# Shaping a minibinder against a DUF302 domain-containing protein

The site on this DUF302 domain-containing protein posed a mixed chemical problem. Nonpolar side chains lay alongside acidic and basic ones, so a binder had to cover greasy surface while accommodating charges of both signs.

Target sequence: MLKEVHLTSPLPTAQQAIEDRLHQRGFKIFAAIDQAAEAQNVGLTLKPTVLLIFGNPKVGTLLMQEDDQVAFELPIKLLLVAEGDHTKALYRDQHDFPNATKLSEAGQQIIANMANLYQSVLADL

Starting minibinder, 65 residues: VPLPDAERAERIYEKLAETDPGSAVFRLIEEYYEANGGDVEAAFESAAEDDQFRFIFESLQGLVD

Structure prediction before any mutation:
């Protein structure tokens, strides 16, 4: 199940704030995919849509060492979609993380804390 | 969530040794303690300089709550 969060910030402003907050917490941005630009490259129009793919490499490696199906779901992601002058953010509810019950107790706590990470990086935007 | 103090870090380490002794997470924590001569406070100070490790410690507080 995905969570949807409605932000008051325009997408470029929200994206910058989110990336800054992720960096401050030791998370690396692996990719920022501008889906509207990709649509334009093939002659189609899409409202502004950016997929952020990010992770903490130390955290990700520990989890991937425990389970290959969990590894398939990493790095974690956040989709930003324009809503007029505002932004909608979408991410997987971390309580529904696939195969999380196969992880050690420590691994399960790490997955649960990713929910707090999402909340903190989206706060007040 | 603030980083655990030295006493709470010790409780997390003991809990990991009990429940997850073979896990990669436990081995990582163990490396910090060994690298700092088994000094819990020094290990915590060293780990706090690593932003990537801080998220791990924050997460592991759930083991002892």

All structures and binding effects described here were inferred by computation, not observed. A script chose each candidate's mutations and applied them to the running best, initially the starting design. Mutation positions always refer to the binder.

## Candidate 1

The mutations were D to I at position 20, D to R at position 51 and F to Y at position 55. According to the prediction, this variant bound far worse than the starting design, which was retained.

Binder F55, in helix 4, had nestled against target F27, V59, N113, M114 and L117. This mostly nonpolar pocket may not suit a hydroxyl, but no reliable complex emerged to test that idea.

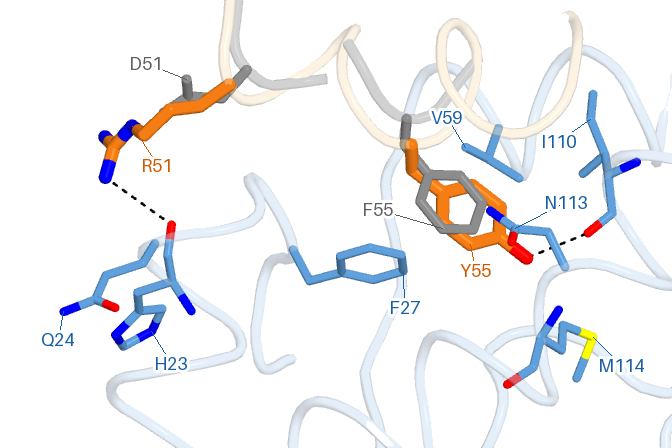
F to Y at position 55 and D to R at position 51, with old side chains gray, new ones orange, and target residues including Q24, F27 and M114 blue. These views use one predicted model apiece and draw its polar contacts as dashes; the text follows the consensus of the predictions, so the two can differ.

## Candidate 2

For this binder, D to Q at position 51, Q to Y at position 52 and F to M at position 55 were predicted to hinder binding severely.

The variant could not be placed with confidence. Binder loop residue Q52 had hydrogen-bonded to target N56 and K58, and tyrosine may have crowded that spot. Flexible methionine may also have filled the pocket less well than phenylalanine.

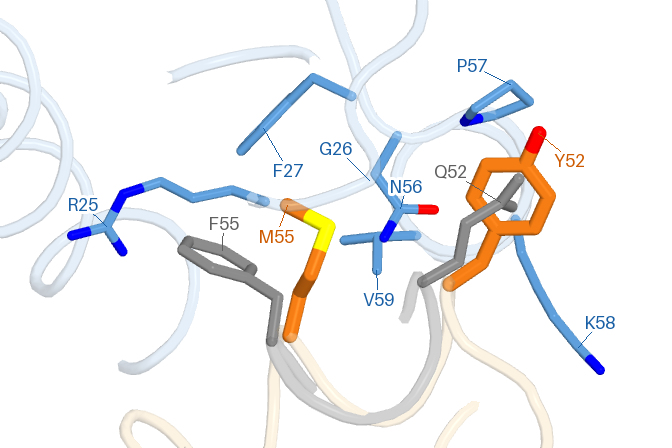
Q to Y at position 52 and F to M at position 55, with target F27, N56 and K58.

## Candidate 3

This candidate carried D to I at position 50, F to L at position 55, E to S at position 58 and L to F at position 60. Its computed binding was much weaker than that of the running best.

Isoleucine could not preserve binder D50's salt bridge to target K58, and leucine offered the pocket less surface. Either might have mattered, but the bound geometry was uncertain.

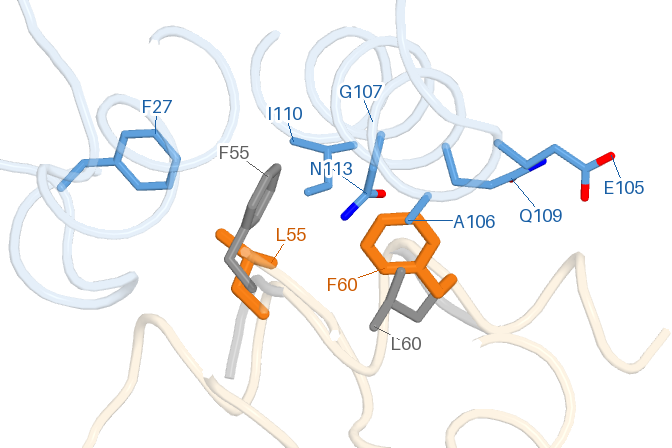
F to L at position 55 and L to F at position 60, overlaid on the earlier pose, with target F27, A106 and I110.

## Candidate 4

With V to I at position 25, L to E at position 28, F to Y at position 53 and R to E at position 54, predicted binding far surpassed that of the running best. All four mutations were carried forward.

In binder helix 2, I25 kept valine's contacts with target L62 and A106, while the new glutamate still touched target L62 and formed a salt bridge to K58, which binder D50 gave up. In helix 4, tyrosine added a hydrogen bond to that same lysine. Position 54, previously without a steady partner, paired with target R25. Complementing these basic residues plausibly drove the gain, although no mutation was tested alone.

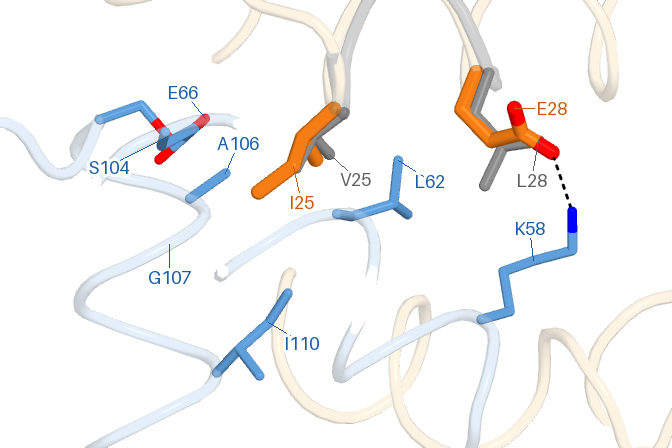
V to I at position 25 and L to E at position 28, with target K58, L62 and A106.

## Candidate 5

Changing D to S at position 5, A to P at position 24 and D to N at position 65 made the design bind better in the prediction. It became the running best.

Binder A24 had only grazed target L62 and Q65, whereas proline rested against target Q65 and E66. Its ring may also have steadied the start of helix 2. Loop positions 5 and 65 made no lasting target contact before or after.

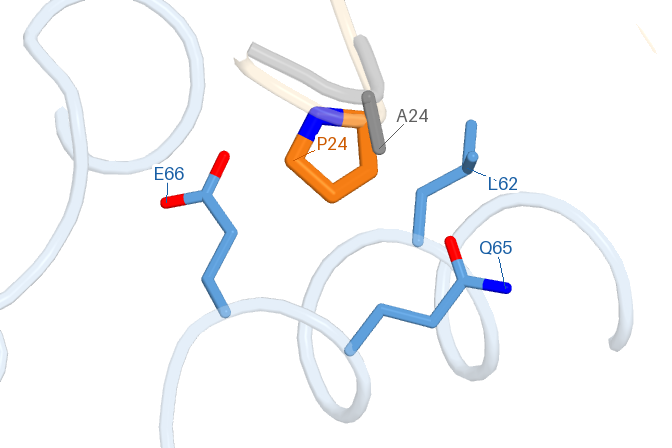
A to P at position 24, with target L62, Q65 and E66.

## Candidate 6

The computed outcome of P to R at position 24, Y to E at position 53 and E to D at position 58 was a large loss of binding.

The rings that had lain against target Q65, E66 and K58 were gone. Binder E58 had by now engaged target R25 and N113, which the shorter aspartate might not reach. No dependable pose was available to check this.

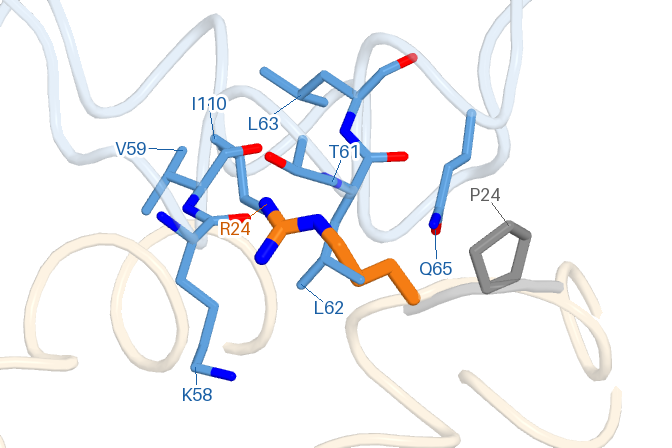
P to R at position 24, overlaid on the earlier pose, with target L62 and Q65.

## Candidate 7

Next came D to H at position 20, I to P at position 56, S to Q at position 59 and L to N at position 60. According to the prediction, the variant bound far worse than the running best.

Binder I56 had covered target K58 and V59, and binder S59 had hydrogen-bonded to target N113. The new arrangement was unresolved, but proline could have distorted helix 4, which carried both.

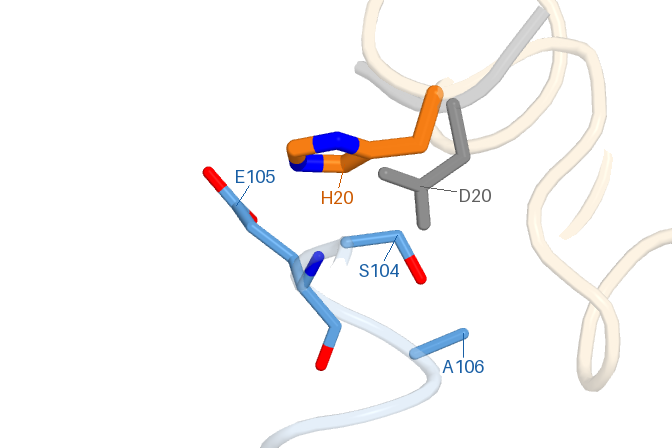
D to H at position 20, overlaid on the earlier pose, with target S104, E105 and A106.

## Candidate 8

For this binder, D to E at position 20, Y to F at position 53 and E to R at position 54 greatly hindered modelled binding.

Phenylalanine still touched target K58 but lost the hydrogen bond, and arginine forfeited the salt bridge to target R25, as did binder E58. Binder E20 kept the hydrogen bonds to the target backbone but brought its charge close to target E105. The two reversions supported the polar explanation for candidate 4 without isolating it.

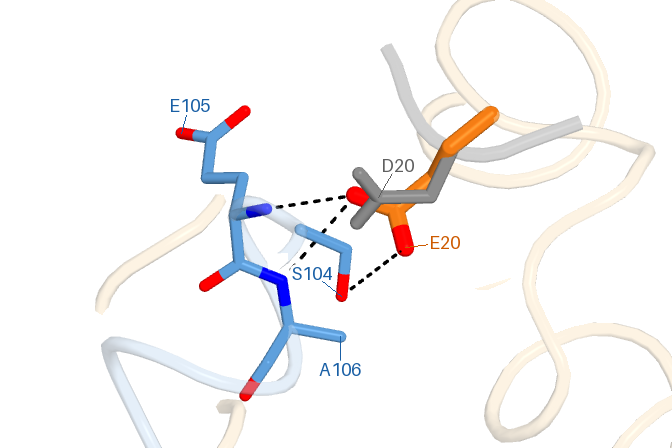
D to E at position 20, with target S104, E105 and A106.

## Candidate 9

This candidate combined I to A at position 25, D to K at position 51, I to A at position 56 and L to P at position 60. Its predicted binding was far weaker than that of the running best.

No trustworthy complex resulted. The isoleucines had covered target L62, A106, K58 and V59, so alanines probably left gaps, while proline may have disrupted helix 4.

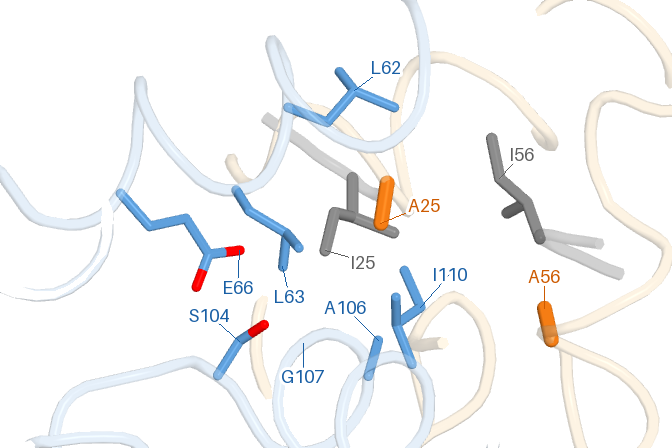
I to A at positions 25 and 56, overlaid on the earlier pose, with target L62, A106 and I110.

## Candidate 10

With K to R at position 15, I to V at position 29 and Y to V at position 33, computed binding surpassed that of the running best. These mutations were carried forward.

Binder K15, in helix 1, had scarcely reached target E105, but arginine formed a salt bridge there, perhaps helped by its longer reach. Positions 29 and 33 had no steady target contact either way. They may have adjusted helix 2, since binder I25 gained packing against target I110, and binder E28 against target K58.

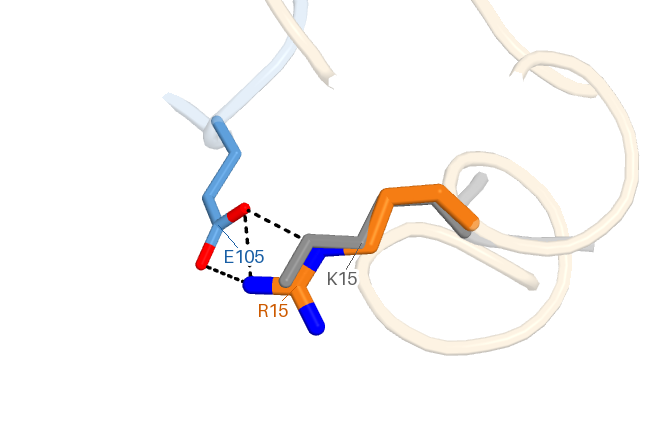
K to R at position 15, with target E105.

## Candidate 11

Changing D to G at position 20, E to F at position 28 and L to F at position 60 made the design bind far worse in the prediction.

Glycine lost the loop's hydrogen bonds to the backbone of target E105 and A106. Binder F28 still lay against target K58 and L62, but without a salt bridge. Binder F60 added packing against target A106 and I110, which apparently could not compensate.

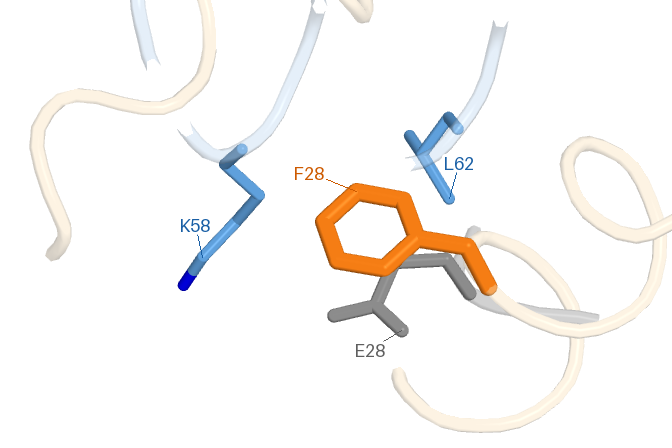
E to F at position 28, with target K58 and L62.

## Candidate 12

The predicted outcome of Y to F at position 53, F to N at position 55, S to E at position 59 and L to E at position 60 was a steep loss of binding.

Polar and charged groups were introduced on the helix face that had met target F27, I110 and L117. Burying them would probably be costly, though the variant's placement remained doubtful.

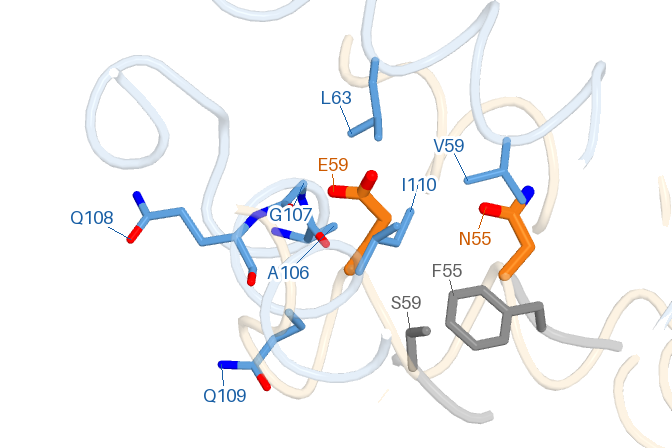
F to N at position 55 and S to E at position 59, overlaid on the earlier pose, with target V59, Q109 and I110.

## Candidate 13

The mutations were T to I at position 19, D to S at position 51 and E to A at position 54. According to the prediction, this variant bound worse than the running best.

Isoleucine touched target E105 as threonine had. Serine retained the backbone hydrogen bond to target N56 but no longer rested on G26. Alanine removed a salt bridge to target R25, plausibly the main cost.

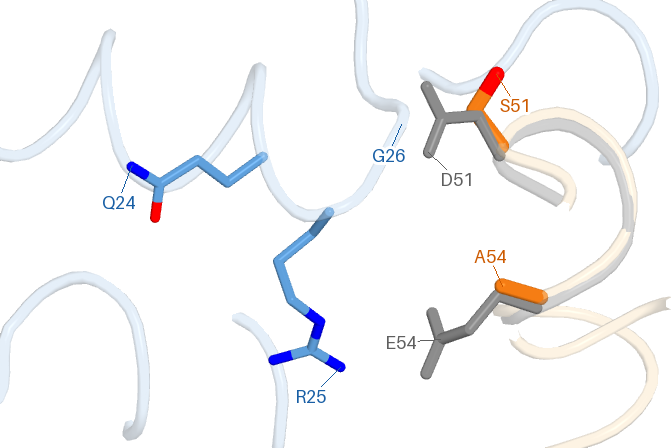
D to S at position 51 and E to A at position 54, with target Q24, R25 and G26.

## Candidate 14

For this binder, S to P at position 23, F to M at position 55 and L to S at position 60 were predicted to hinder binding sharply.

Binder S23 and L60 had only brushed the target, so suspicion fell on removing phenylalanine from the pocket, as in candidate 2. Without a credible pose, effects on the binder's own shape could not be excluded.

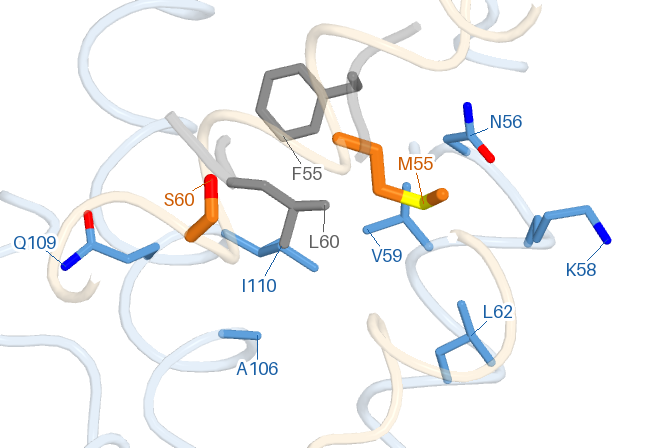
F to M at position 55 and L to S at position 60, overlaid on the earlier pose, with target V59, A106 and I110.

## Candidate 15

This candidate carried T to S at position 19, D to E at position 20 and E to L at position 28. Its modelled binding was much weaker than that of the running best.

Serine made less contact with target E105. Binder E20 lost the hydrogen bonds to the target backbone and approached the like-charged target E66. Leucine preserved packing, but target K58 lost both its salt bridge and its hydrogen bond with binder Y53, suggesting that covering this lysine was not enough.

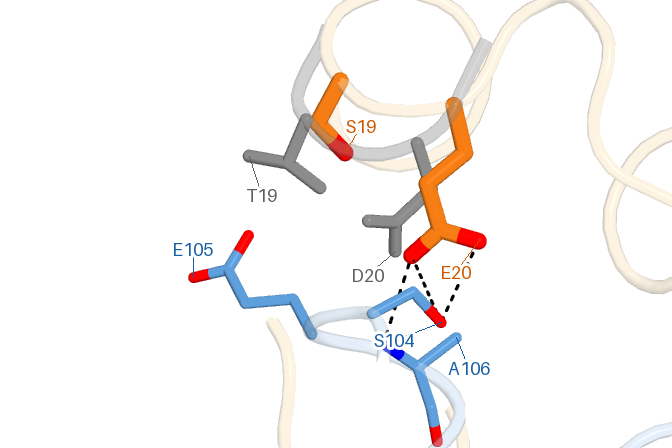
D to E at position 20 and T to S at position 19, with target S104, E105 and A106.

## Candidate 16

With D to G at position 51, Y to W at position 53 and L to I at position 60, predicted binding trailed far behind that of the running best.

Glycine may have loosened the loop beside target G26 and N56, and bulkier tryptophan lacked tyrosine's hydroxyl for target K58. The complex was too uncertain to confirm either explanation.

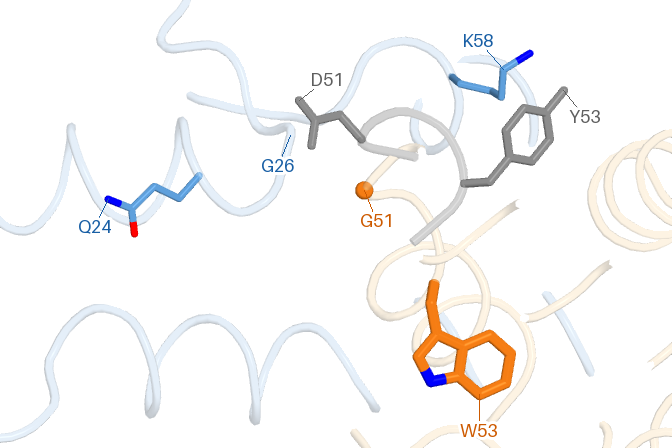
D to G at position 51 and Y to W at position 53, overlaid on the earlier pose, with target Q24, G26 and K58.

## Candidate 17

Changing D to N at position 20, Q to M at position 52 and Y to I at position 53 made the design bind worse in the prediction.

Asparagine stayed against target S104 but lost the hydrogen bonds to the target's E105 and A106 backbone, which may prefer a carboxylate. Methionine took over binder D51's backbone hydrogen bond to target N56. Neither it nor isoleucine maintained the packing against target K58.

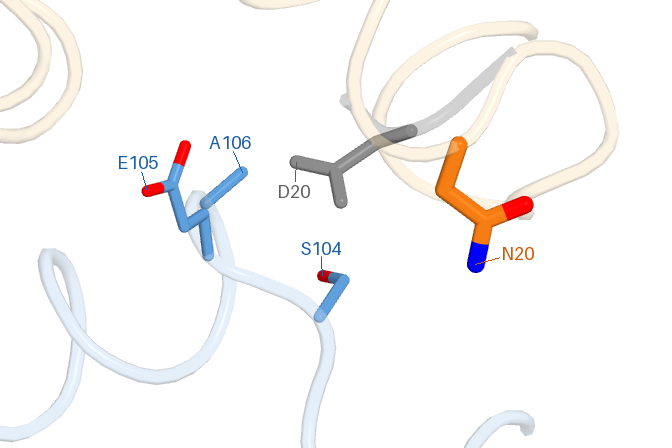
D to N at position 20, with target S104, E105 and A106.

## Candidate 18

The computed outcome of P to H at position 24, I to R at position 56, E to Y at position 58 and S to L at position 59 was a large loss of binding.

Arginine put positive charge where isoleucine had met target K58 and V59, inviting repulsion. The side chains that had hydrogen-bonded to target N113 were also replaced. No convincing pose emerged to separate these possible causes.

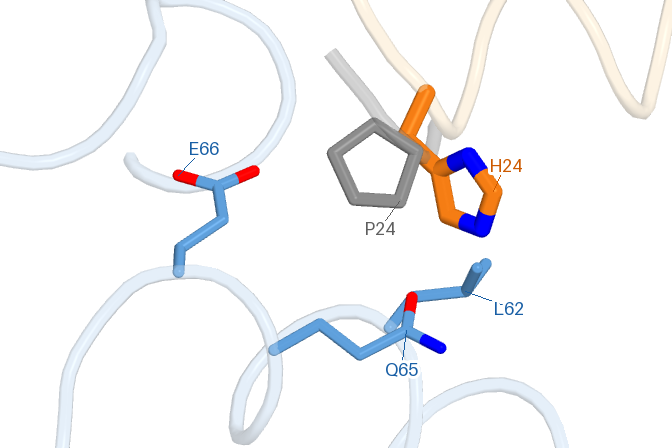
P to H at position 24, with target L62, Q65 and E66.

## What the target wants from a binder

Candidate 10 was the overall best, combining its mutations with those of candidates 4 and 5. It had a confidently modelled interface and was predicted to bind far better than the start.

Final sequence: VPLPSAERAERIYERLAETDPGSPIFREVEEYVEANGGDVEAAFESAAEDDQYEFIFESLQGLVN

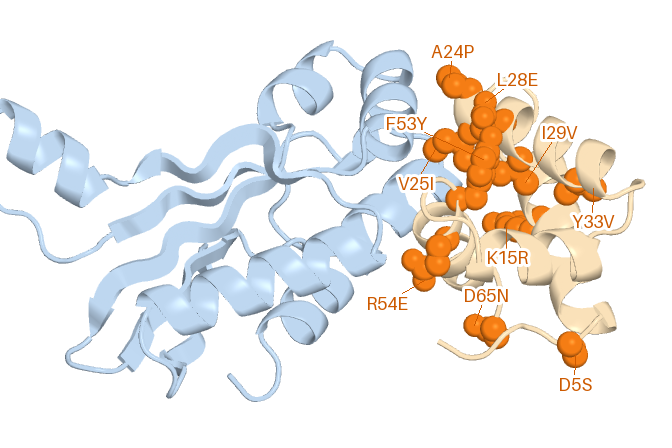
The final complex, with the target pale blue, the binder pale orange and side chains that differ from the start as orange spheres.

The predictions favored a nonpolar center: phenylalanine at position 55 against target F27, V59, M114 and L117, isoleucines at positions 25 and 56, and proline at position 24 on the edge.

Around it, they favored matched polar partners. Binder E28 and Y53 met target K58, binder E54 and E58 met target R25, and binder R15 met target E105. A short carboxylate at position 20 held the target backbone, and a small hydroxyl at position 59 reached target N113.

The predictions disfavored replacing binder F55 or D20, shrinking the interface isoleucines, trading salt bridges for hydrophobic bulk, and putting proline or charge into the nonpolar face of helix 4. Because mutations always came in groups, each single-position preference remained an inference.